# Design review: minibinder variants against the bacterial ribonuclease VapC

Target, ribonuclease VapC: MTGSSNFLLDTNIISALFKGEKTIADRIDNADEVYIPVIVLGELYYGARYSTNVQKNIDNINRLVQTYEVLNSNQETASIYGEIKASLRKKGKPIPENDIWIATIAKQYQLTLVTRDRHFNEIDALLTAKW

Starting binder: LSIKFKDLKGANTVVGWSLFLFLMLLSAGYSLETALDFLASSIKRAKSSEQKEKLEEAYSKVEKNKDPSKYEKIFEKILQ

Co-folded model of the target and the binder:
Amino acid sequence: MTGSSNFLLDTNIISALFKGEKTIADRIDNADEVYIPVIVLGELYYGARYSTNVQKNIDNINRLVQTYEVLNSNQETASIYGEIKASLRKKGKPIPENDIWIATIAKQYQLTLVTRDRHFNEIDALLTAKW
Amino acid sequence: LSIKFKDLKGANTVVGWSLFLFLMLLSAGYSLETALDFLASSIKRAKSSEQKEKLEEAYSKVEKNKDPSKYEKIFEKILQ
């Protein structure tokens, strides 16, 4: 119960925040702990490079990073990734590679992944929330 | 970008999110009044006196200075 308020944010959630969805801001502010995996940060920087307002989006991302420490990957991350990917292959249910890495971080740190993407439903024992 | 997990639980981590979200609301076109209401809610939700004091300082300085171009620098000093 108490762990359900510790969230890992997917790219589509932070994108929604940058587009001005106040509901997302309220939910982030009300959470006990909020984390961003470095893979999501990479996707945000990539998306910014192809946006209509490149510098504004880069500035928003840089401000975010200056405010928080983002979760990085390590050897344990790689081990959990292998388990998840093998399980998905056995099921015949492949999902995008970055989504596997994001789910891996959520499981490694026992965080609830906040996402609007249904791909994560294929991963056993992954806690998810939709905002 | 060298980012570490363990520092996300400090008082500056929580305050930093609230101040970042305040700036995002202004950037999205919300009124200063609406963004200040958000910050007042953050103050009510603060779980430590350190968090509360920093958020109240931010609120006060924004209220006293209605020039949004200065808010980022004000907040950076509070988060130091």

All structures and effects on binding described here were predicted by computation rather than measured.

## Y30W and F38Y

The starting binder served as the reference, the best design so far, but it could not be placed reliably on the target, so its contacts were unknown. Its loop residue Tyr30 became tryptophan, and Phe38 in helix 2 became tyrosine. The pair was predicted to be harmful and was dropped. Placement stayed uncertain, leaving no structural explanation.

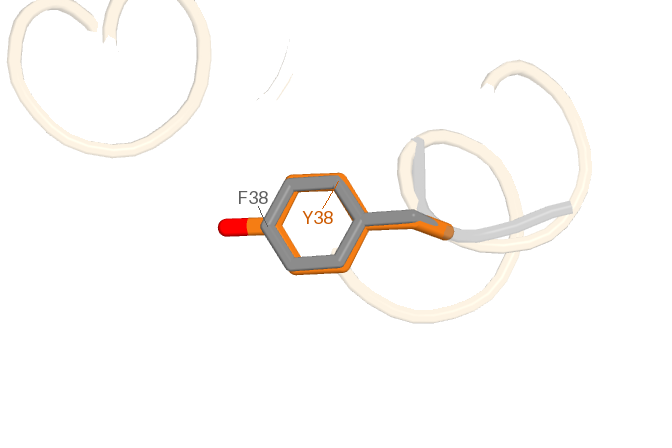
F38Y, with the old binder laid onto the new pose, the old side chain gray and the new one orange; target residues, blue in the close-ups, were too distant to draw here. Dashes in these pictures mark polar contacts in a single prediction; only those that persist from model to model count as bonds in the text.

## I3K and T13S

Binder Ile3, in the N-terminal loop, became a charged lysine, while Thr13 in helix 1 lost a methyl group to become serine. These changes were predicted to be harmless, with no gain and no settled binding mode. The reference stood.

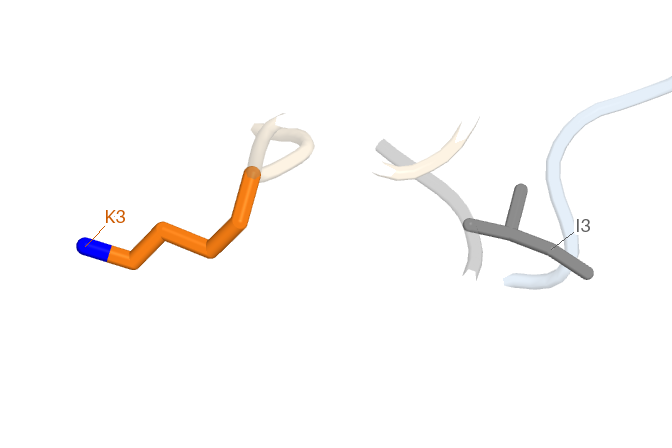
I3K, with the old binder laid onto the new pose and no target residue near enough to draw.

## L21Y

Binder Leu21 in helix 1 was exchanged for a bulkier, more polar tyrosine. This single change was predicted to be harmful and was not kept. The ring may have fitted poorly, though no dependable contacts were available to show it.

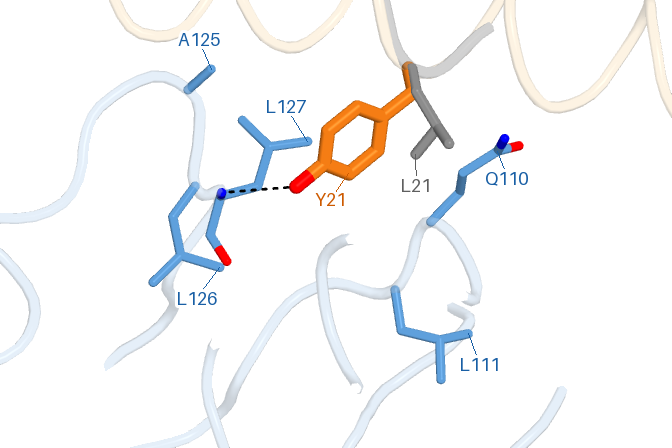
L21Y, with the old binder overlaid on the new pose, near target Gln110, Leu111, Ala125, Leu126 and Leu127.

## F20M and E72D

A flexible methionine replaced binder Phe20 in helix 1, and Glu72 in helix 4 was shortened to aspartate. The predicted effect was neutral, so the reference remained. Both changes preserved broad chemical character, which may explain the tolerance, but the complex was still poorly defined.

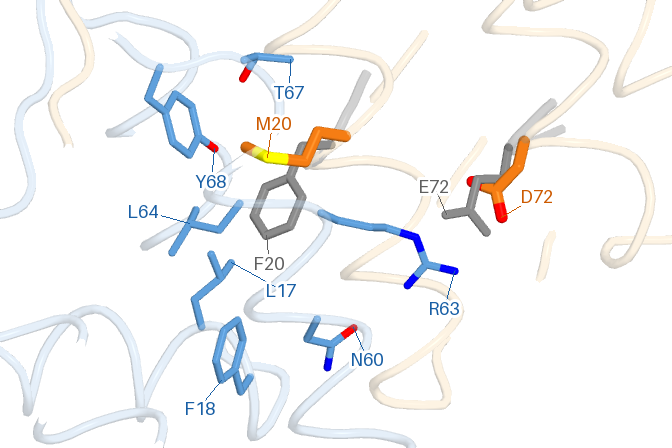
F20M and E72D with target Leu17, Phe18, Asn60, Arg63, Leu64, Thr67 and Tyr68.

## F5Y and L21F

Binder Phe5 in the N-terminal loop gained a hydroxyl as tyrosine, and Leu21 became phenylalanine. Predicted to be harmful, the combination was set aside. It had no reliable placement. Together with L21Y it suggested that position 21 disfavored rings, although F5Y could also have been responsible.

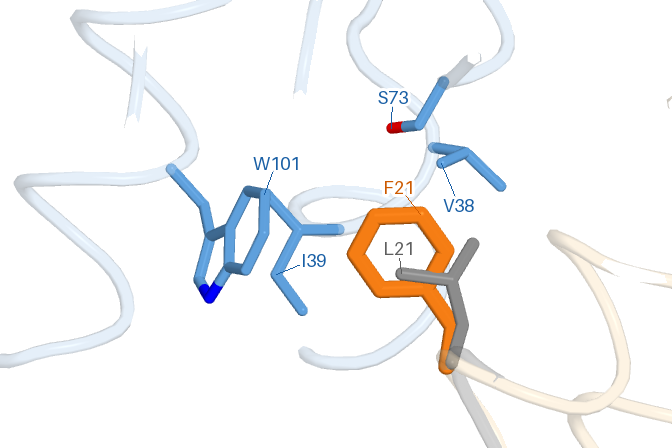
L21F, with the old binder overlaid on the new pose, near target Val38, Ile39, Ser73 and Trp101.

## I3K and K9N

Binder Ile3 became lysine and Lys9 became asparagine, moving a positive charge along the N-terminal loop. The move was predicted to be harmless but offered no advantage, and it was not adopted. How this design sat on the target remained unclear.

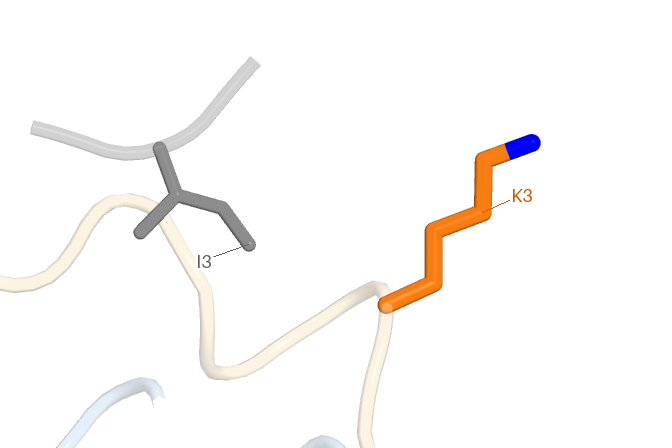
I3K, with the old binder superimposed on the new pose and no target residue within drawing range.

## K4R and F20M

Arginine preserved the charge of the binder's loop residue Lys4, and methionine again replaced Phe20. Predicted binding was essentially unchanged, and the reference stayed. No contacts could be assigned, but both designs carrying Met20 suggested that the ring was dispensable in the starting binder.

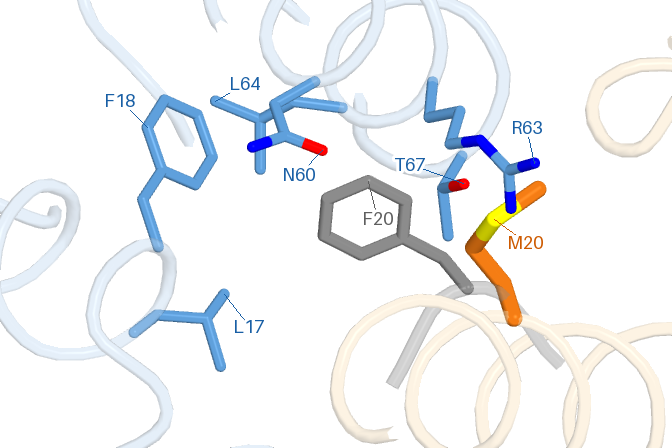
F20M with target Leu17, Phe18, Asn60, Arg63, Leu64 and Thr67.

## S2R and E76R

Arginines replaced binder Ser2 in the N-terminal loop and Glu76 in helix 4. The added positive charge was predicted to be harmless, without displacing the reference. Neither arginine held a consistent contact with the target, which probably explained the lack of effect.

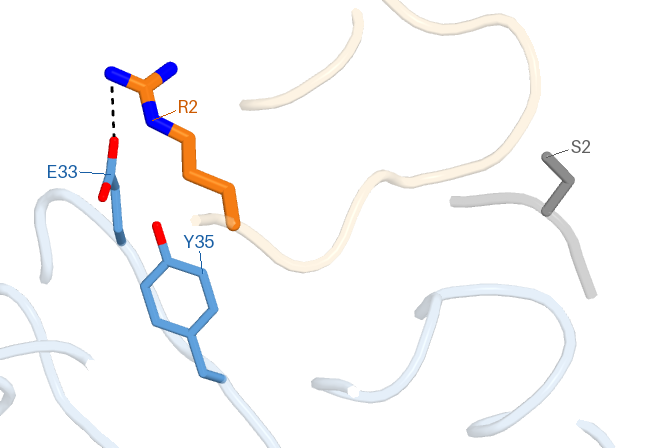
S2R, with the old binder laid onto the new pose, near target Glu33 and Tyr35.

## A28L and T34Y

Two small binder residues grew: Ala28 in helix 1 to leucine, and Thr34 in helix 2 to tyrosine. The prediction marked this pair as harmful, and it was discarded. With the binding mode unresolved, contacts could not account for the loss.

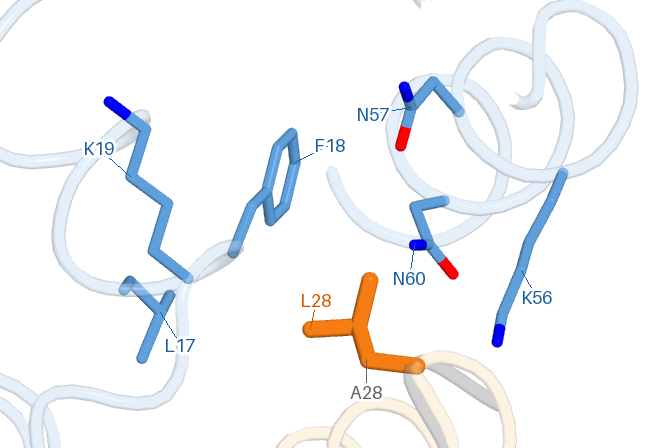
A28L, with the old binder overlaid on the new pose, near target Leu17, Phe18, Lys19, Lys56, Asn57 and Asn60.

## F5M and S18V

Binder Phe5 became methionine, and Ser18 in helix 1 became valine. Together they were predicted to be harmful, and neither was kept. Valine lacks serine's hydroxyl and branches close to the helix backbone, but this design had no trustworthy pose and did not separate the two changes.

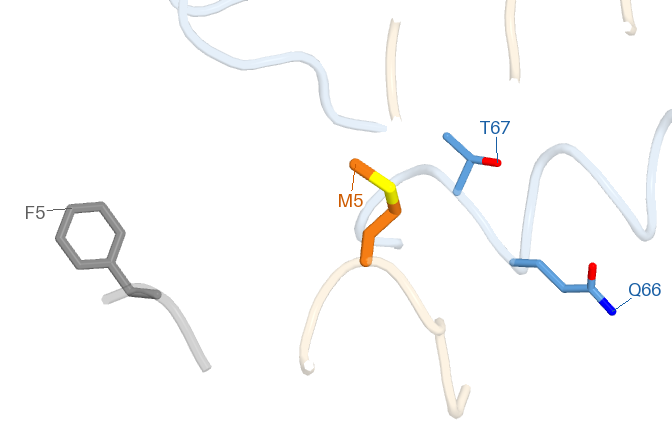
F5M, with the old binder laid onto the new pose, near target Gln66 and Thr67.

## S42D

Binder Ser42 in helix 2 became a negatively charged aspartate. On its own, this was predicted to be harmful, leaving the reference in place. Repulsion from an acidic target residue was a plausible cause, though the uncertain placement made that tentative.

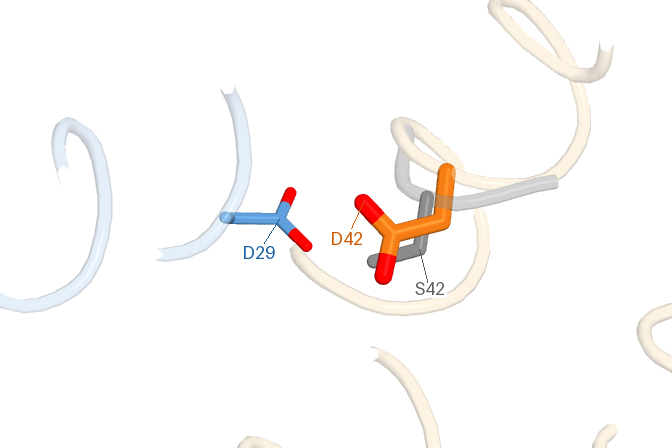
S42D with target Asp29.

## V14R and W17Q

Two hydrophobic residues in binder helix 1 turned polar, Val14 to arginine and Trp17 to glutamine. Neither had known contacts beforehand. The pair was predicted to be very helpful, and this design became the reference.

The binder now took a defined position. Its Arg14 hydrogen-bonded to the backbone of target Asp29 and Ala31, where a helix ends. Its Gln17 lay against target Thr67 and Tyr68 and hydrogen-bonded to the Thr67 backbone. Helix ends expose carbonyl groups, which probably suited these donors, and removing the bulky tryptophan may have allowed a closer approach. Neither change was tested alone.

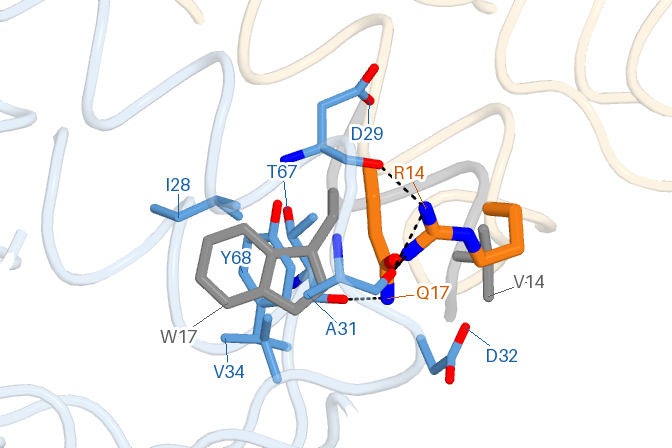
W17Q and V14R with target Ile28, Asp29, Ala31, Asp32, Val34, Thr67 and Tyr68.

## K6A and F38T

The binder's loop residue Lys6, which grazed target Arg63 and Gln66, became alanine. Binder Phe38, which covered target Ala25, Asp26 and Asp29, became threonine. These changes were predicted to be very harmful and were dropped.

Binder Ala6 rested against target Arg63, while Thr38 only skimmed target Lys22, Asp26 and Asp29. The salt bridge from binder Arg45 to target Asp26 also disappeared. Losing the ring's broad contact with the target helix was a likely cause, although K6A may have contributed.

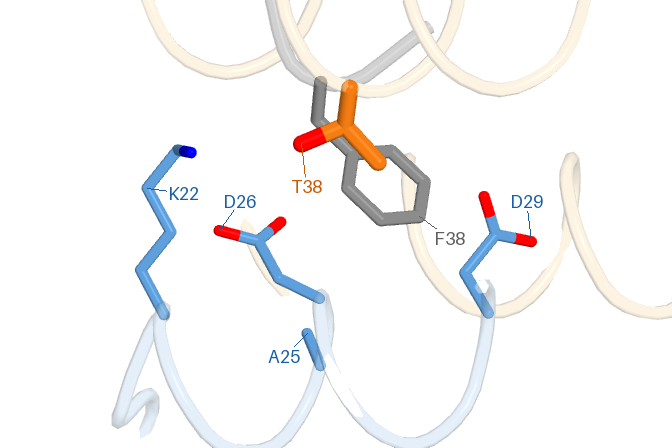
F38T with target Lys22, Ala25, Asp26 and Asp29.

## T13R

Binder Thr13 in helix 1, which had no consistent partner on the target, became arginine. This change alone was predicted to be very helpful and was carried into a new reference.

Binder Arg13 formed a salt bridge with Glu33 on a target strand. Reach and positive charge probably mattered, since threonine and the serine tried earlier offered neither. The binder's loop also gained hydrogen bonds, from the Phe5 backbone to that of target Gln66 and from Lys6 to the backbone of target Val65, while Phe5 shifted from target Arg63 to Thr67. In exchange, binder Gln17 lost its hydrogen bond to target Thr67, and binder Tyr30 left target Lys22.

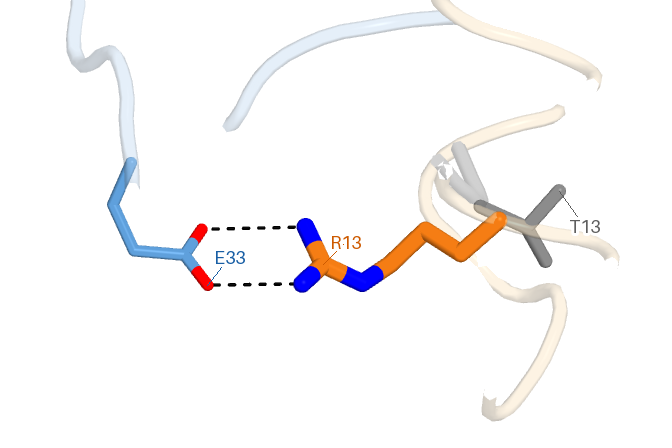
T13R with target Glu33.

## F5V and Y30V

Valine replaced two aromatic residues in the binder's loops. Phe5 had shared a backbone hydrogen bond with target Gln66 and leaned on Thr67, while Tyr30 had touched target Gly20 and hydrogen-bonded to its backbone. The pair was predicted to be helpful, making this design the reference.

Binder Val5 kept both interactions, and Val30 stayed against target Gly20 without the hydrogen bond. Binder Lys4, Leu25 and Ala28 gained contacts with target Gln66, Gly20 and Lys19, respectively, while binder Lys6, Leu21 and Thr34 lost theirs with target Tyr68, Ala25 and Lys22. Compact side chains may have let the binder settle more favorably, but the share of each change was unknown.

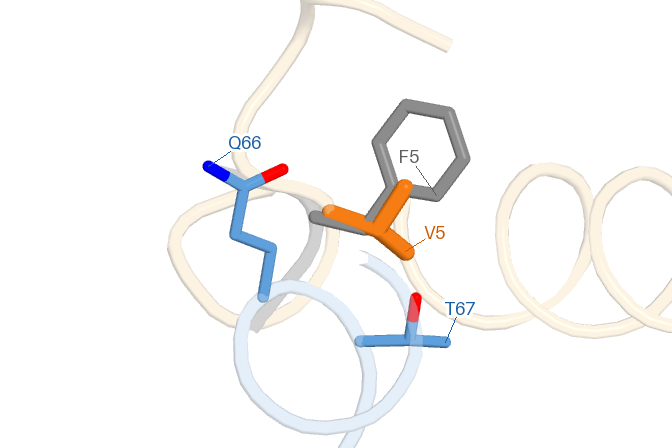
F5V with target Gln66 and Thr67.

## V5L and F38D

Binder Val5, next to target Gln66 and Thr67, became leucine. Binder Phe38, then spanning target Lys22, Ala25, Asp26 and Asp29, became aspartate. A harmful effect was predicted, and the reference was retained.

Binder Leu5 preserved valine's contacts. Asp38 formed a salt bridge with target Lys22 but sat near the like charge of target Asp26. Binder Thr34 regained contact with target Lys22, whereas binder Leu25 lost it, and binder Arg45 no longer lay against target Asp26. Repulsion and lost coverage probably outweighed the new salt bridge, although F38D was not isolated.

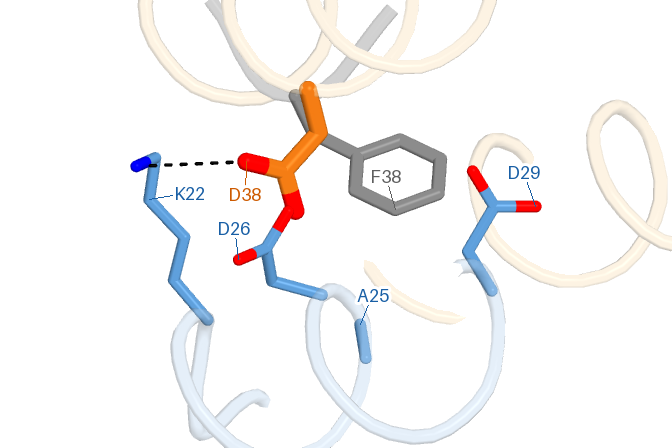
F38D with target Lys22, Ala25, Asp26 and Asp29.

## Q17E and E72D

Binder Gln17, lying against target Thr67 and Tyr68, became glutamate. Binder Glu72, salt-bridged to target Arg63, became aspartate. The combination was predicted to be harmless but brought no gain and was not kept.

Both new residues maintained those contacts, which likely explained the tolerance. Nearby, binder Arg14 traded its hydrogen bond to the backbone of target Ala31 for a salt bridge with target Glu33.

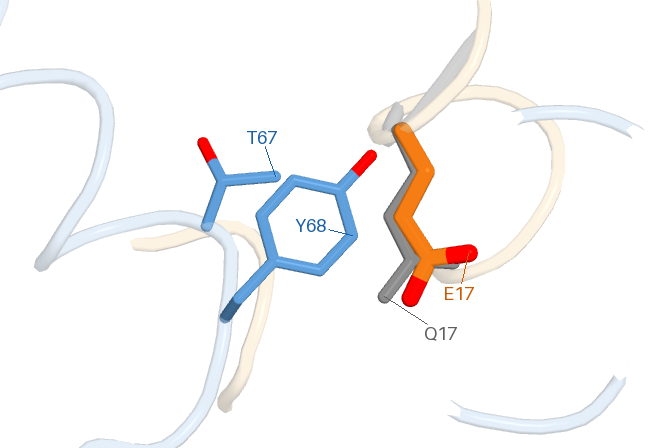
Q17E with target Thr67 and Tyr68.

## K4N and A28G

Binder Lys4, in contact with target Gln66, became asparagine, and binder Ala28, against target Lys19, became glycine. The prediction was neutral, and the reference held.

Binder Asn4 only brushed target Gln66, and Gly28 made glancing contact with target Phe18, Lys19 and Gly20. The original side-chain contacts therefore probably contributed little.

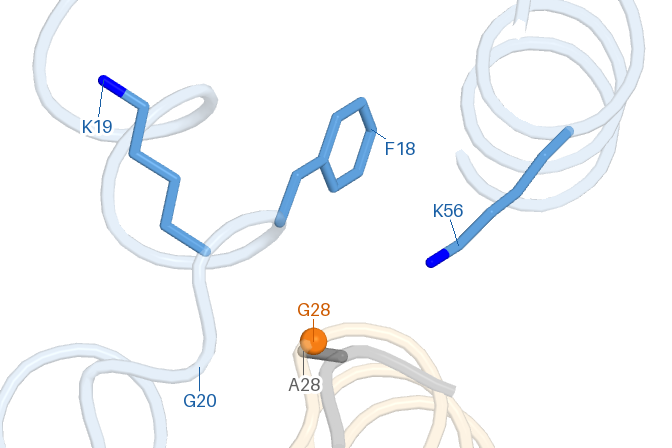
A28G with target Phe18, Lys19, Gly20 and Lys56.

## The best design: F5V, T13R, V14R, W17Q and Y30V

Final binder: LSIKVKDLKGANRRVGQSLFLFLMLLSAGVSLETALDFLASSIKRAKSSEQKEKLEEAYSKVEKNKDPSKYEKIFEKILQ

These changes together were predicted to be very helpful relative to the start, and the interface was modelled with confidence.

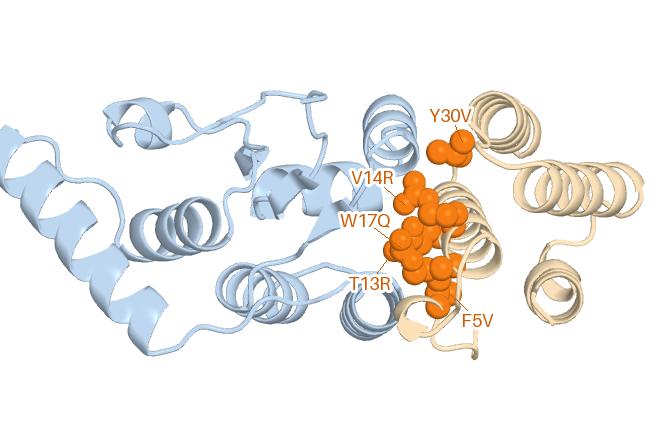
The whole final complex, with the target pale blue, the binder pale orange and the side chains that differ from the start as orange spheres.

## What the predictions favored against VapC

The predictions favored positive side chains and hydrogen-bond donors opposite the target's acidic stretch from Asp26 to Glu33. Binder Arg13, paired with target Glu33, had the clearest individual support. Binder Arg14 bonded to the backbone of target Asp29, Ala31 and Asp32, and binder Arg45 formed salt bridges with target Asp26 and Asp29. Binder Ser18 and Ser42 both hydrogen-bonded to target Asp29, suggesting a need for small polar residues there and, in hindsight, a reason to avoid aspartate at 42.

Beside this patch, the favored interface was hydrophobic. Binder Leu21 met target Leu17, Ile28 and Asp29, and both designs with a ring at that position fared worse. Binder Phe20 lay against target Arg63, Leu64, Thr67 and Tyr68, while the unvaried Met24 reached target Leu17, Phe18 and Asn60. Binder Phe38 covered the target helix from Lys22 to Asp29 and appeared worth keeping: designs with tyrosine, threonine or aspartate there all lost ground, though each carried a second change.

At the edges, the predictions favored valines at binder positions 5 and 30, tested as a pair, with the backbone of residues 5 and 6 bonded to that of target Gln66. Position 17 accepted glutamine or glutamate, position 72 accepted either acid opposite target Arg63, and positions 4 and 28 tolerated smaller residues. The main things to avoid, by these predictions, were aromatic bulk at binder position 21, negative charge at 42, and small or polar replacements for Phe38.